The starting design was a helical minibinder of 93 residues that laid its second and third helices against a bacterial high-potential iron-sulfur protein. All structures here were computed, and every verdict on binding is a prediction drawn from a modeled interface rather than a measurement.

Target sequence: MSKHNSGFNAERRRFFKIGLVGAASLLLAPAFGRAAEPGKPVDEKDPMATALGYVKDAKKVDVKKFPKRAGAEGKTQFCENCQFYAKKDAKTGACQIFAGGLVAAKGWCNSWTKKA

Starting binder: SRVRREFERLVRRLRRVIREVRGSRTRSQLRAVLKLLYKVYNERNPKYKRNLLEDVRIILRFIRKSASRSMRREIRRLERLLERWARAVIRSQ

Folding the sequences together gives this model.
């Protein structure tokens, strides 16, 4: 129980501290503070997108990291059927989690939520 | 129960912040957080619950990092309430 999320929290706090001190990792991570921009594509490599496991092609989800996508029910999950998705065209839509940034309709992230 | 009381306190504060925030992008993100919180609360699989809770932490952290000084204080308060609730959940298991 002492290992519950503690490793993740410790790593996140070290990133915090390093960023506050202005170390070399701040230079490598100026994008850590960058919010997704409305109407622009979300990059899979953006720190928030990476942390939430966003991929443009849901078939490429690492199910060891994100077991929610495994199995028959998980495999039906796509951005285009997510609560937070608003369609823009046949292949893309705006996502509330990414502040209106564009995600691929056939993409996925761990925050996927069934529409009410 | 303590789990329910802490959750209600967190949600009540979040709804207040949503009403008061000036940016439509941040408001939209916080509305998404509110929906995610209910999903976390109702999730019965402990592994999925923990993973989704971590998503809420991540989203709030990124909102805080891009926020104005006053909004950062509000997000930190939400983060503290989230962790109080998370501790209550762990103790109930």
């Amino acid at each position: 129980m002492s290992k519950h999320n503690s490793g993740f929290n410790a790593e996140r706090r070290r990133f915090f501290k390093i960023g506050l001190v202005g170390a070399a990792s701040l230079l490598l991570a100026p994008a850590f503070g960058r919010a997704a921009e409305p109407g622009k594509p979300v990059d899979e490599k953006d720190p928030m997108a990476t942390a939430l496991g966003y991929v443009k092609d849901a078939k490429k989800v690492d199910v060891k990291k994100f077991p929610k996508r495994a199995g028959a029910e998980g495999k039906t999950q796509f951005c285009e059927n997510c609560q937070f998705y608003a369609k823009k065209d046949a292949k893309t839509g705006a996502c509330q989690i990414f502040a209106g940034g564009l995600v691929a309709a056939k993409g996925w992230c761990n925050s996927w939520t069934k529409k009410a | 129960s303590r789990v329910r009381r802490e959750f209600e306190r967190l949600v009540r504060r979040l709804r207040r912040v949503i009403r008061e925030v000036r940016g439509s992008r941040t408001r939209s993100q916080l509305r998404a957080v509110l929906k995610l919180l209910y999903k976390v609360y109702n999730e019965r699989n402990p592994k999925y619950k923990r993973n989704l809770l971590e998503d809420v932490r991540i989203i709030l952290r990124f909102i805080r990092k891009s926020a104005s000084r006053s909004m950062r204080r509000e997000i930190r308060r939400l983060e503290r309430l989230l962790e109080r609730w998370a501790r209550a959940v762990i103790r109930s298991q």

On the binder's helix 2, Ala32, Lys35 and Leu36 gathered around target Phe84, while Ser28 and Gln29 hydrogen-bonded to target Gln96 and the Ile97 backbone. On helix 3, Ile58, Ile59 and Phe62 covered a greasy target patch of Pro47, Met48, Ala51, Leu52 and Ile97, and Asp55 hydrogen-bonded to target Asn110 and Ser111. Each variant was made by swapping binder residues in the best design so far, the incumbent.

The first variant combined lysine 35 to serine with arginine 57 to threonine. Lys35 had rested on target Phe84, and Arg57 had no lasting contact. After these swaps, the predicted affinity was about the same. Ser35 still touched Phe84 and added a hydrogen bond to target Gln83, while binder Ile58 slipped off target Leu52. A long side chain seemed dispensable at 35.

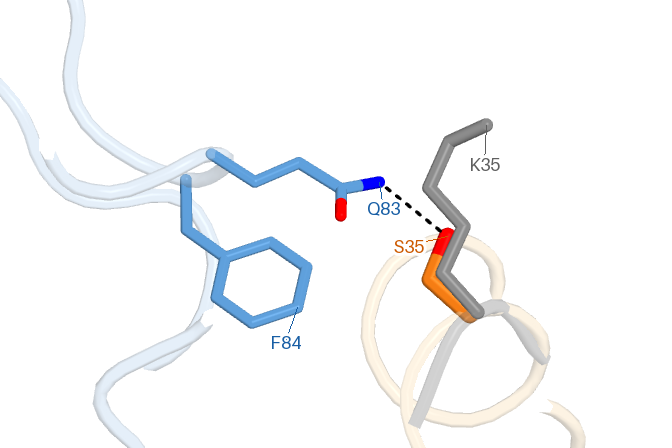
Lysine 35 to serine beside target Gln83 and Phe84, with the old side chain in gray, the new in orange and target residues in blue. In every panel, a dashed line is a polar contact in that particular model; the discussion ignores those that don't recur across predictions.

Next came glutamate 54 to phenylalanine, at a helix 3 position with no stable hold on the target. Owing to this swap, the modeled complex weakened sharply. No reliable pose emerged, so the contacts offered no explanation. Perhaps a bulky ring was hard to accommodate next to Asp55.

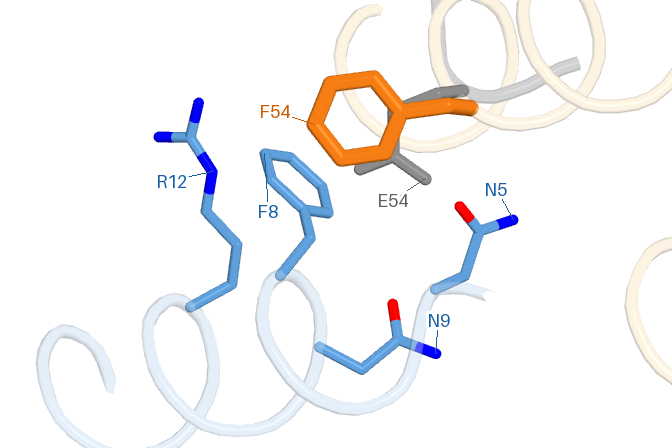
Glutamate 54 to phenylalanine, overlaid on the earlier pose near target Asn5, Phe8, Asn9 and Arg12.

Arginine 25 to lysine was paired with leucine 52 to glutamine. Arg25 had leaned on target Pro38, and the binder's Leu52 had only grazed target Ser111. Together the swaps were expected to strengthen the complex, and this variant became the incumbent. Lys25 just brushed target Pro38 and Ala99, Gln52 made no persistent contact, and binder Lys39 and Asp55 lost contacts with target Thr113 and the Ser111 backbone, respectively. These changes did not explain the gain, and neither swap could be credited alone.

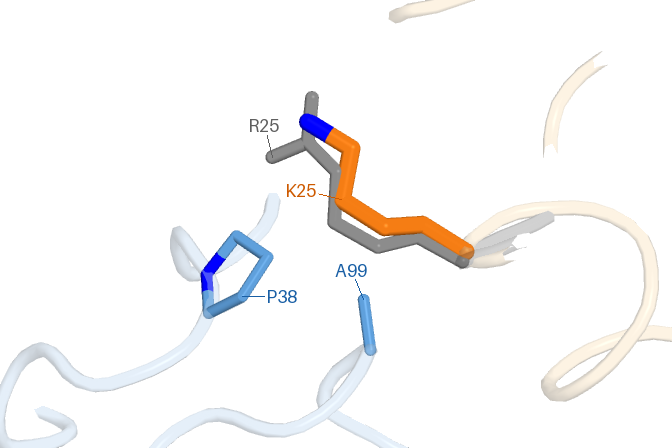
Arginine 25 to lysine, with target Pro38 and Ala99.

Aspartate 55 to asparagine neutralized a residue that lay against target Leu52 and bonded to Asn110 and Ser111. This variant was predicted to bind about as well as the incumbent. Asn55 kept the Leu52 contact and bonded to both the side chain and backbone of Asn110, but let go of Ser111. Hydrogen bonding probably mattered more here than charge.

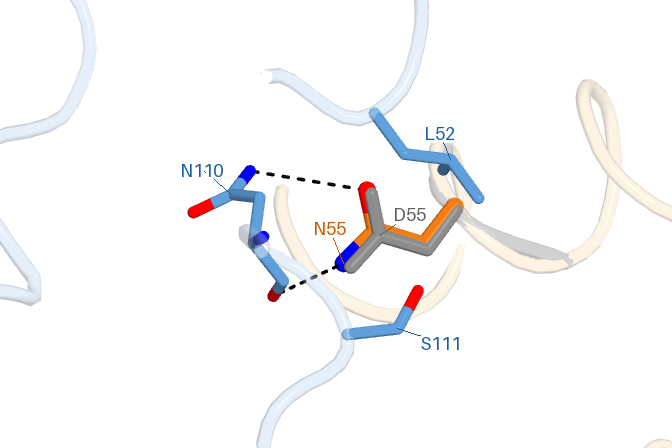
Aspartate 55 to asparagine, with target Leu52, Asn110 and Ser111.

Arginine 61 to phenylalanine replaced a helix 3 residue that had no regular target partner. Following the swap, the modeled complex was about equally stable. The ring found no partner either. As the pose shifted, binder Arg57 reached target Phe15, while hydrogen bonds to target Ser111 and Trp112 dropped out.

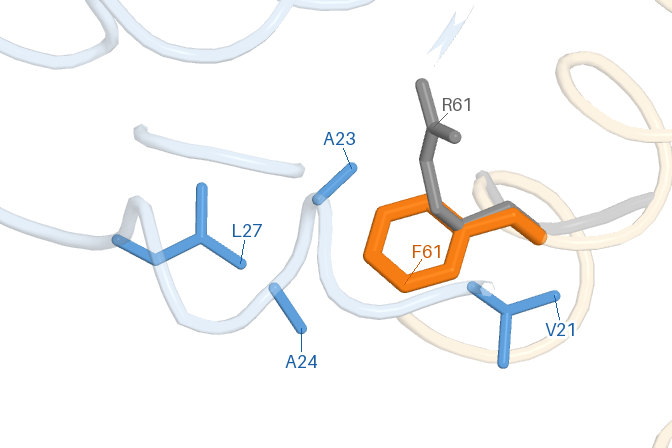
Arginine 61 to phenylalanine, with target Val21, Ala23, Ala24 and Leu27.

Aspartate 55 to asparagine was then tried with phenylalanine 62 to tyrosine, altering both the link to target Asn110 and Ser111 and the ring on target Pro47 and Met48. After both swaps, the computed affinity was essentially unchanged. Asn55 again held Asn110, and Tyr62 kept the old ring's contacts while reaching target Ala51, which binder Ile58 gave up. Each replacement apparently preserved the chemistry that counted.

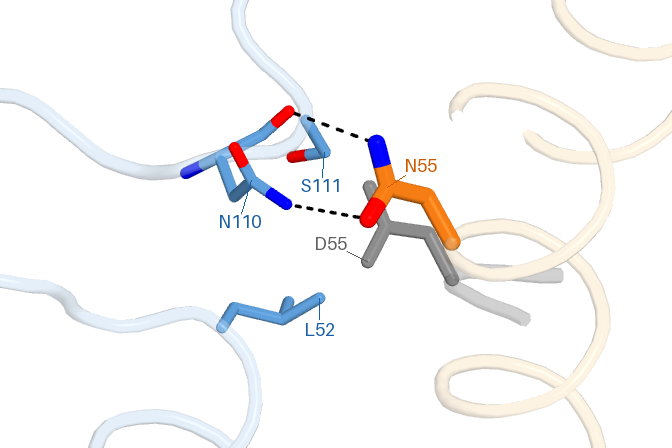
Aspartate 55 to asparagine, with target Leu52, Asn110 and Ser111.

Isoleucine 63 to alanine trimmed a helix 3 side chain that did not consistently touch the target. Owing to this swap, the predicted complex strengthened, and the variant took over as incumbent. Ala63 made no lasting contact either, and binder Ile59 actually lost target Leu52, so the contacts left the gain unexplained. Alanine favors helices, and the smaller side chain may have let the binder settle differently.

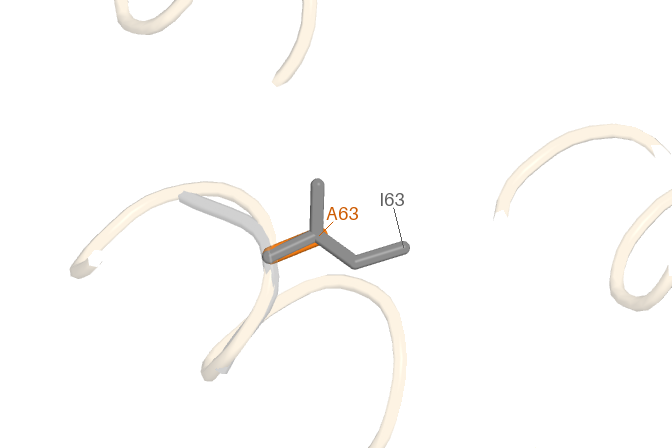
Isoleucine 63 to alanine, with no target residue close enough to draw.

Phenylalanine 62 to tyrosine, now alone, added a hydroxyl to the ring on target Pro47 and Met48. It was expected to leave the complex about as strong as before. Tyr62 covered the same two residues, though binder Ser28 lost its backbone hydrogen bond to target Gln96. The ring presumably did the work, with the hydroxyl adding little.

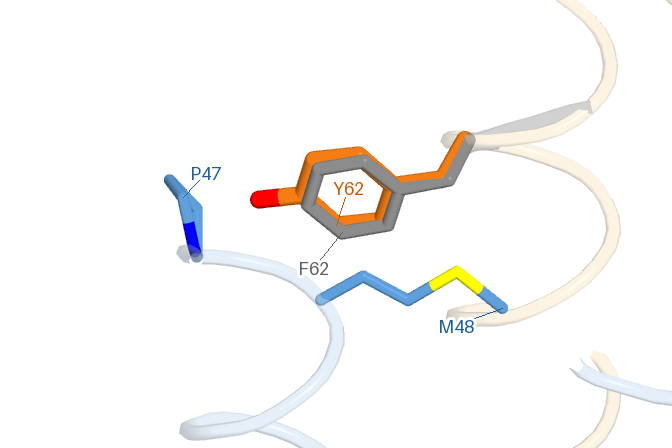
Phenylalanine 62 to tyrosine, with target Pro47 and Met48.

Isoleucine 59 to glycine removed a side chain seated against target Met48 and Ile97. In the prediction, this variant was a far worse binder than the incumbent. Gly59 held on to nothing, and new contacts from binder Leu36 to target Ile97 and from Asp55 to the target's Ser111 backbone did not compensate. The swap likely left a hole in the hydrophobic interface, and glycine may also have loosened the helix.

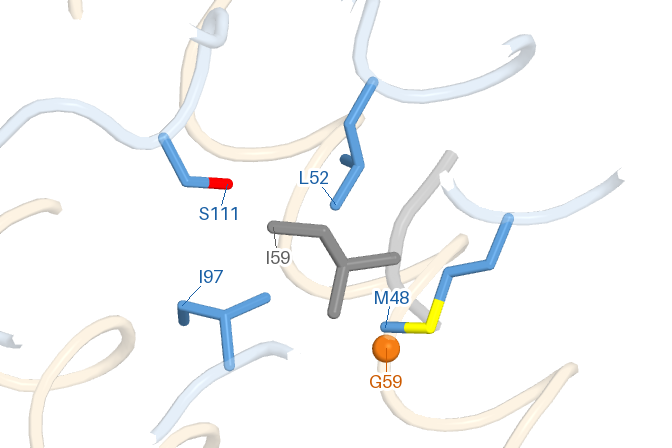
Isoleucine 59 to glycine, with target Met48, Leu52, Ile97 and Ser111.

Serine 70 to arginine fell on helix 4, clear of the target. Following the swap, the complex was predicted to be about as stable. Arg70 also stayed out of contact, which was probably why the added charge mattered so little.

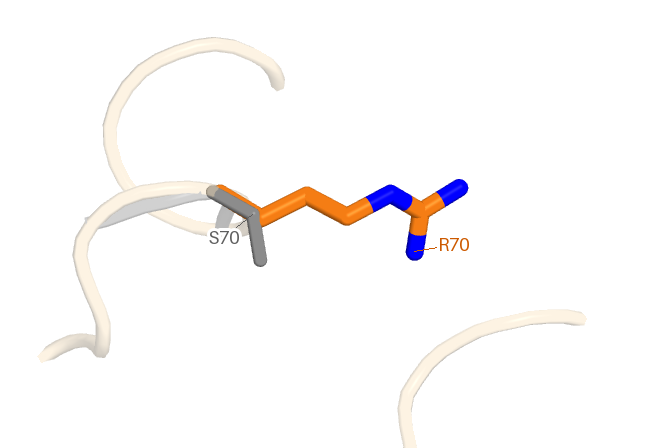
Serine 70 to arginine, with no target residue within drawing range.

Serine 28 to tyrosine and glutamine 29 to phenylalanine came together. Ser28 had bonded to target Gln96, and Gln29 had bonded to the target's Ile97 backbone and touched Ala99. After the pair, the predicted affinity was much lower. The binder took a different pose, with Tyr28 on target Met48 and Phe29 on Pro47 and Met48. Two large rings probably suited the polar loop contacts poorly, though their separate effects were unknown.

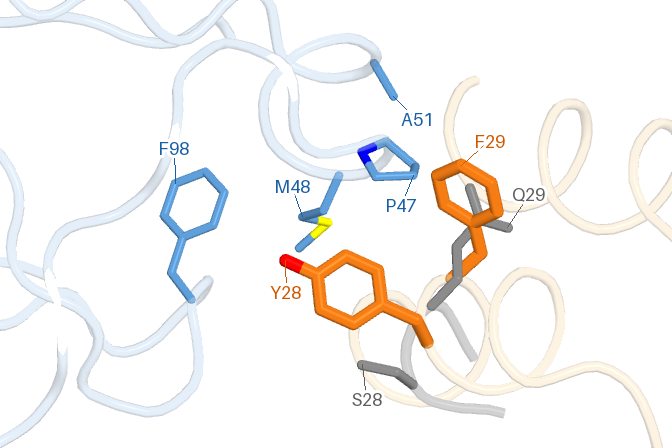
Glutamine 29 to phenylalanine and serine 28 to tyrosine, with target Pro47, Met48, Ala51 and Phe98.

Serine 28 to threonine added a methyl group to the binder's partner for target Gln96. With this swap, the modeled complex held about as well as before. Thr28 traded the hydrogen bonds for packing against target Gln96 and Ala99, and binder Lys25 settled on target Pro38. Those bonds therefore looked replaceable, at least by a small residue.

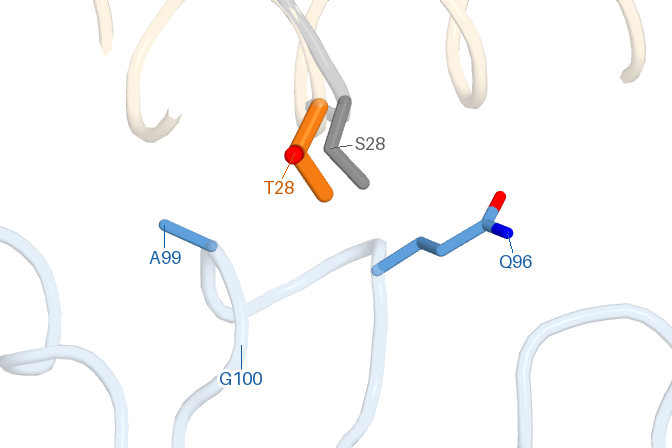
Serine 28 to threonine, with target Gln96, Ala99 and Gly100.

Alanine 32 to asparagine was combined with phenylalanine 62 to tryptophan. Ala32 had sat against target Phe84, and Phe62 against target Pro47 and Met48. The pair was expected to weaken the complex severely. No trustworthy pose was found. A polar amide facing Phe84 or an oversized ring at 62 could each have been responsible.

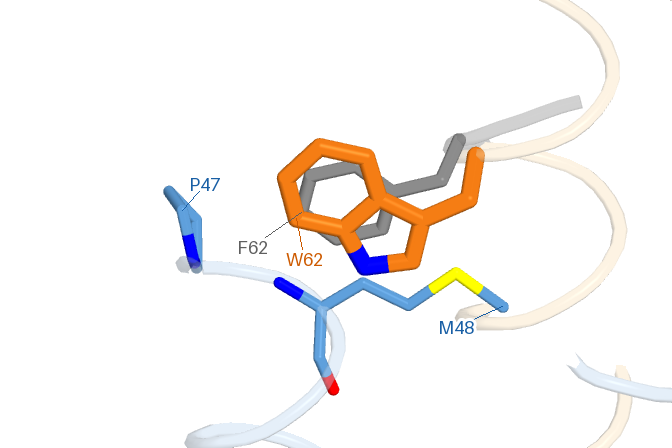
Phenylalanine 62 to tryptophan, overlaid on the earlier pose with target Pro47 and Met48.

Glutamate 20 to glutamine removed a charge from helix 1, where it had no steady partner on the target. The variant was modeled as roughly the incumbent's equal in binding. Gln20 likewise stayed off the interface, so the charge seemed unimportant.

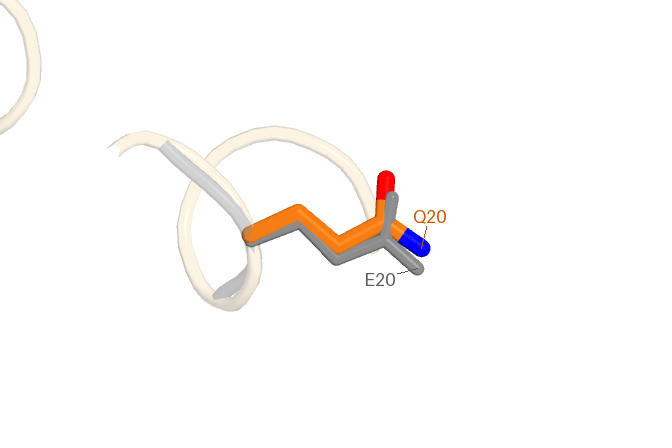
Glutamate 20 to glutamine, with no target residue near enough to show.

Arginine 19 to methionine accompanied phenylalanine 62 to leucine. Arg19 had been free of the target, whereas Phe62 had covered target Pro47 and Met48. Following these swaps, the computed complex was far less stable. Met19 remained out of contact and Leu62 still reached both residues, but binder Ile59 lost target Met48. Leucine may have filled the patch less well than a flat ring, although an indirect effect of Met19 could not be excluded.

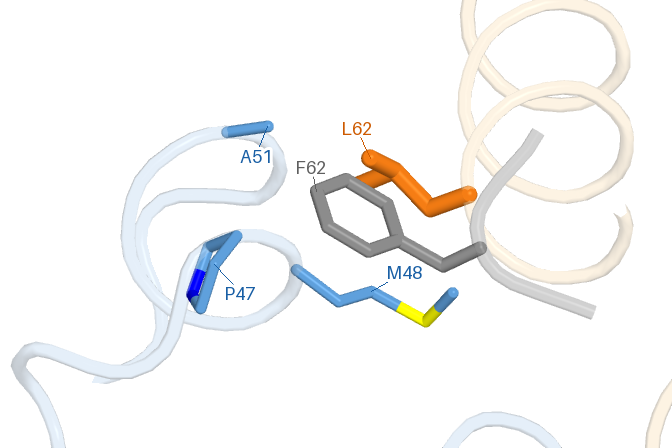
Phenylalanine 62 to leucine, with target Pro47, Met48 and Ala51.

Methionine 71 to glutamine and glutamate 74 to aspartate changed two helix 4 residues without stable target contacts. After them, the predicted affinity was much the same. Neither replacement engaged the target, consistent with this helix lying outside the interface.

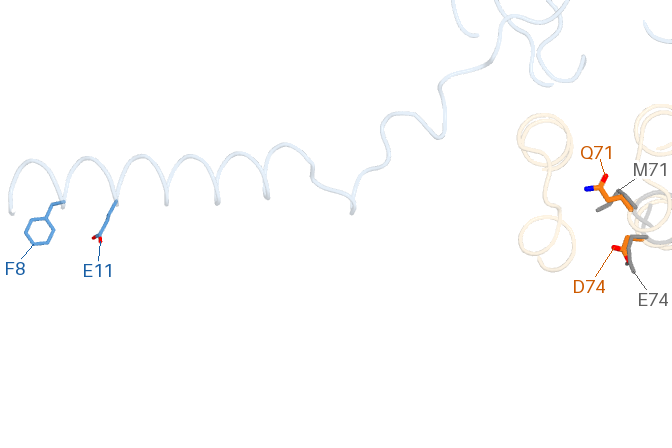
Methionine 71 to glutamine and glutamate 74 to aspartate, with target Phe8 and Glu11.

Lysine 25 to methionine took the charge off a side chain resting on target Ala99. With this swap, the complex stayed about as strong in the model. Met25 touched both Ala99 and target Pro38, suggesting that an uncharged chain served equally well at this edge.

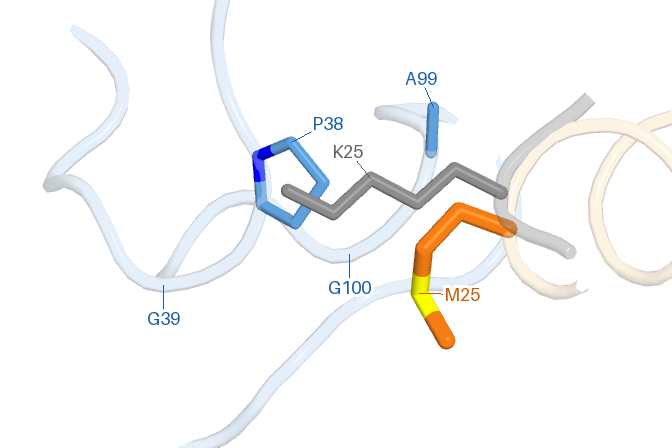
Lysine 25 to methionine, with target Pro38, Gly39, Ala99 and Gly100.

The best design overall carried arginine 25 to lysine, leucine 52 to glutamine and isoleucine 63 to alanine. It had a confidently modeled interface and was predicted to bind far better than the start, although all three swaps lay at the margin of the interface or outside it.

Final binder: SRVRREFERLVRRLRRVIREVRGSKTRSQLRAVLKLLYKVYNERNPKYKRNQLEDVRIILRFARKSASRSMRREIRRLERLLERWARAVIRSQ

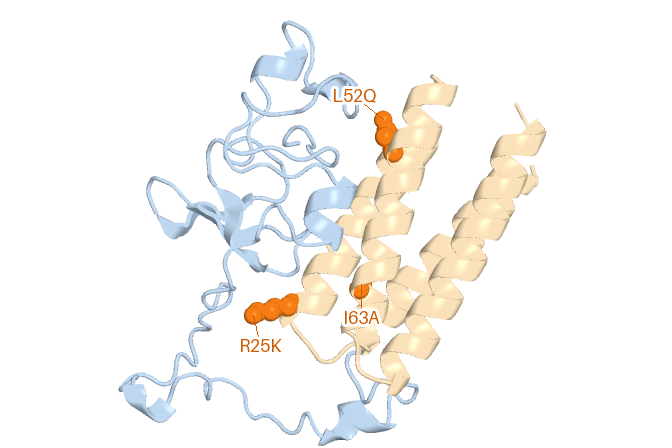
The whole final complex, with the target in pale blue, the binder in pale orange and side chains that differ from the start as orange spheres.

For this target, the predictions favored a hydrophobic center flanked by hydrogen bonds. Binder Ile59 supplied bulk against target Met48 and Ile97, Ile58 covered target Ala51 and Leu52, and phenylalanine or tyrosine at 62 suited target Pro47 and Met48. Ala32 and Leu36 packed around target Phe84, with more freedom at 35. On the polar flanks, the models favored aspartate or asparagine at binder 55 facing target Asn110, and serine or threonine at 28 facing target Gln96, with Gln29 bonding to the target's Ile97 backbone. Away from the center, they preferred alanine to isoleucine at binder 63.

The clearest things to avoid were glycine at binder 59 and phenylalanine at 54. Paired aromatics at 28 and 29, Asn32 with Trp62, and Met19 with Leu62 were also strongly disfavored, though only tested as pairs.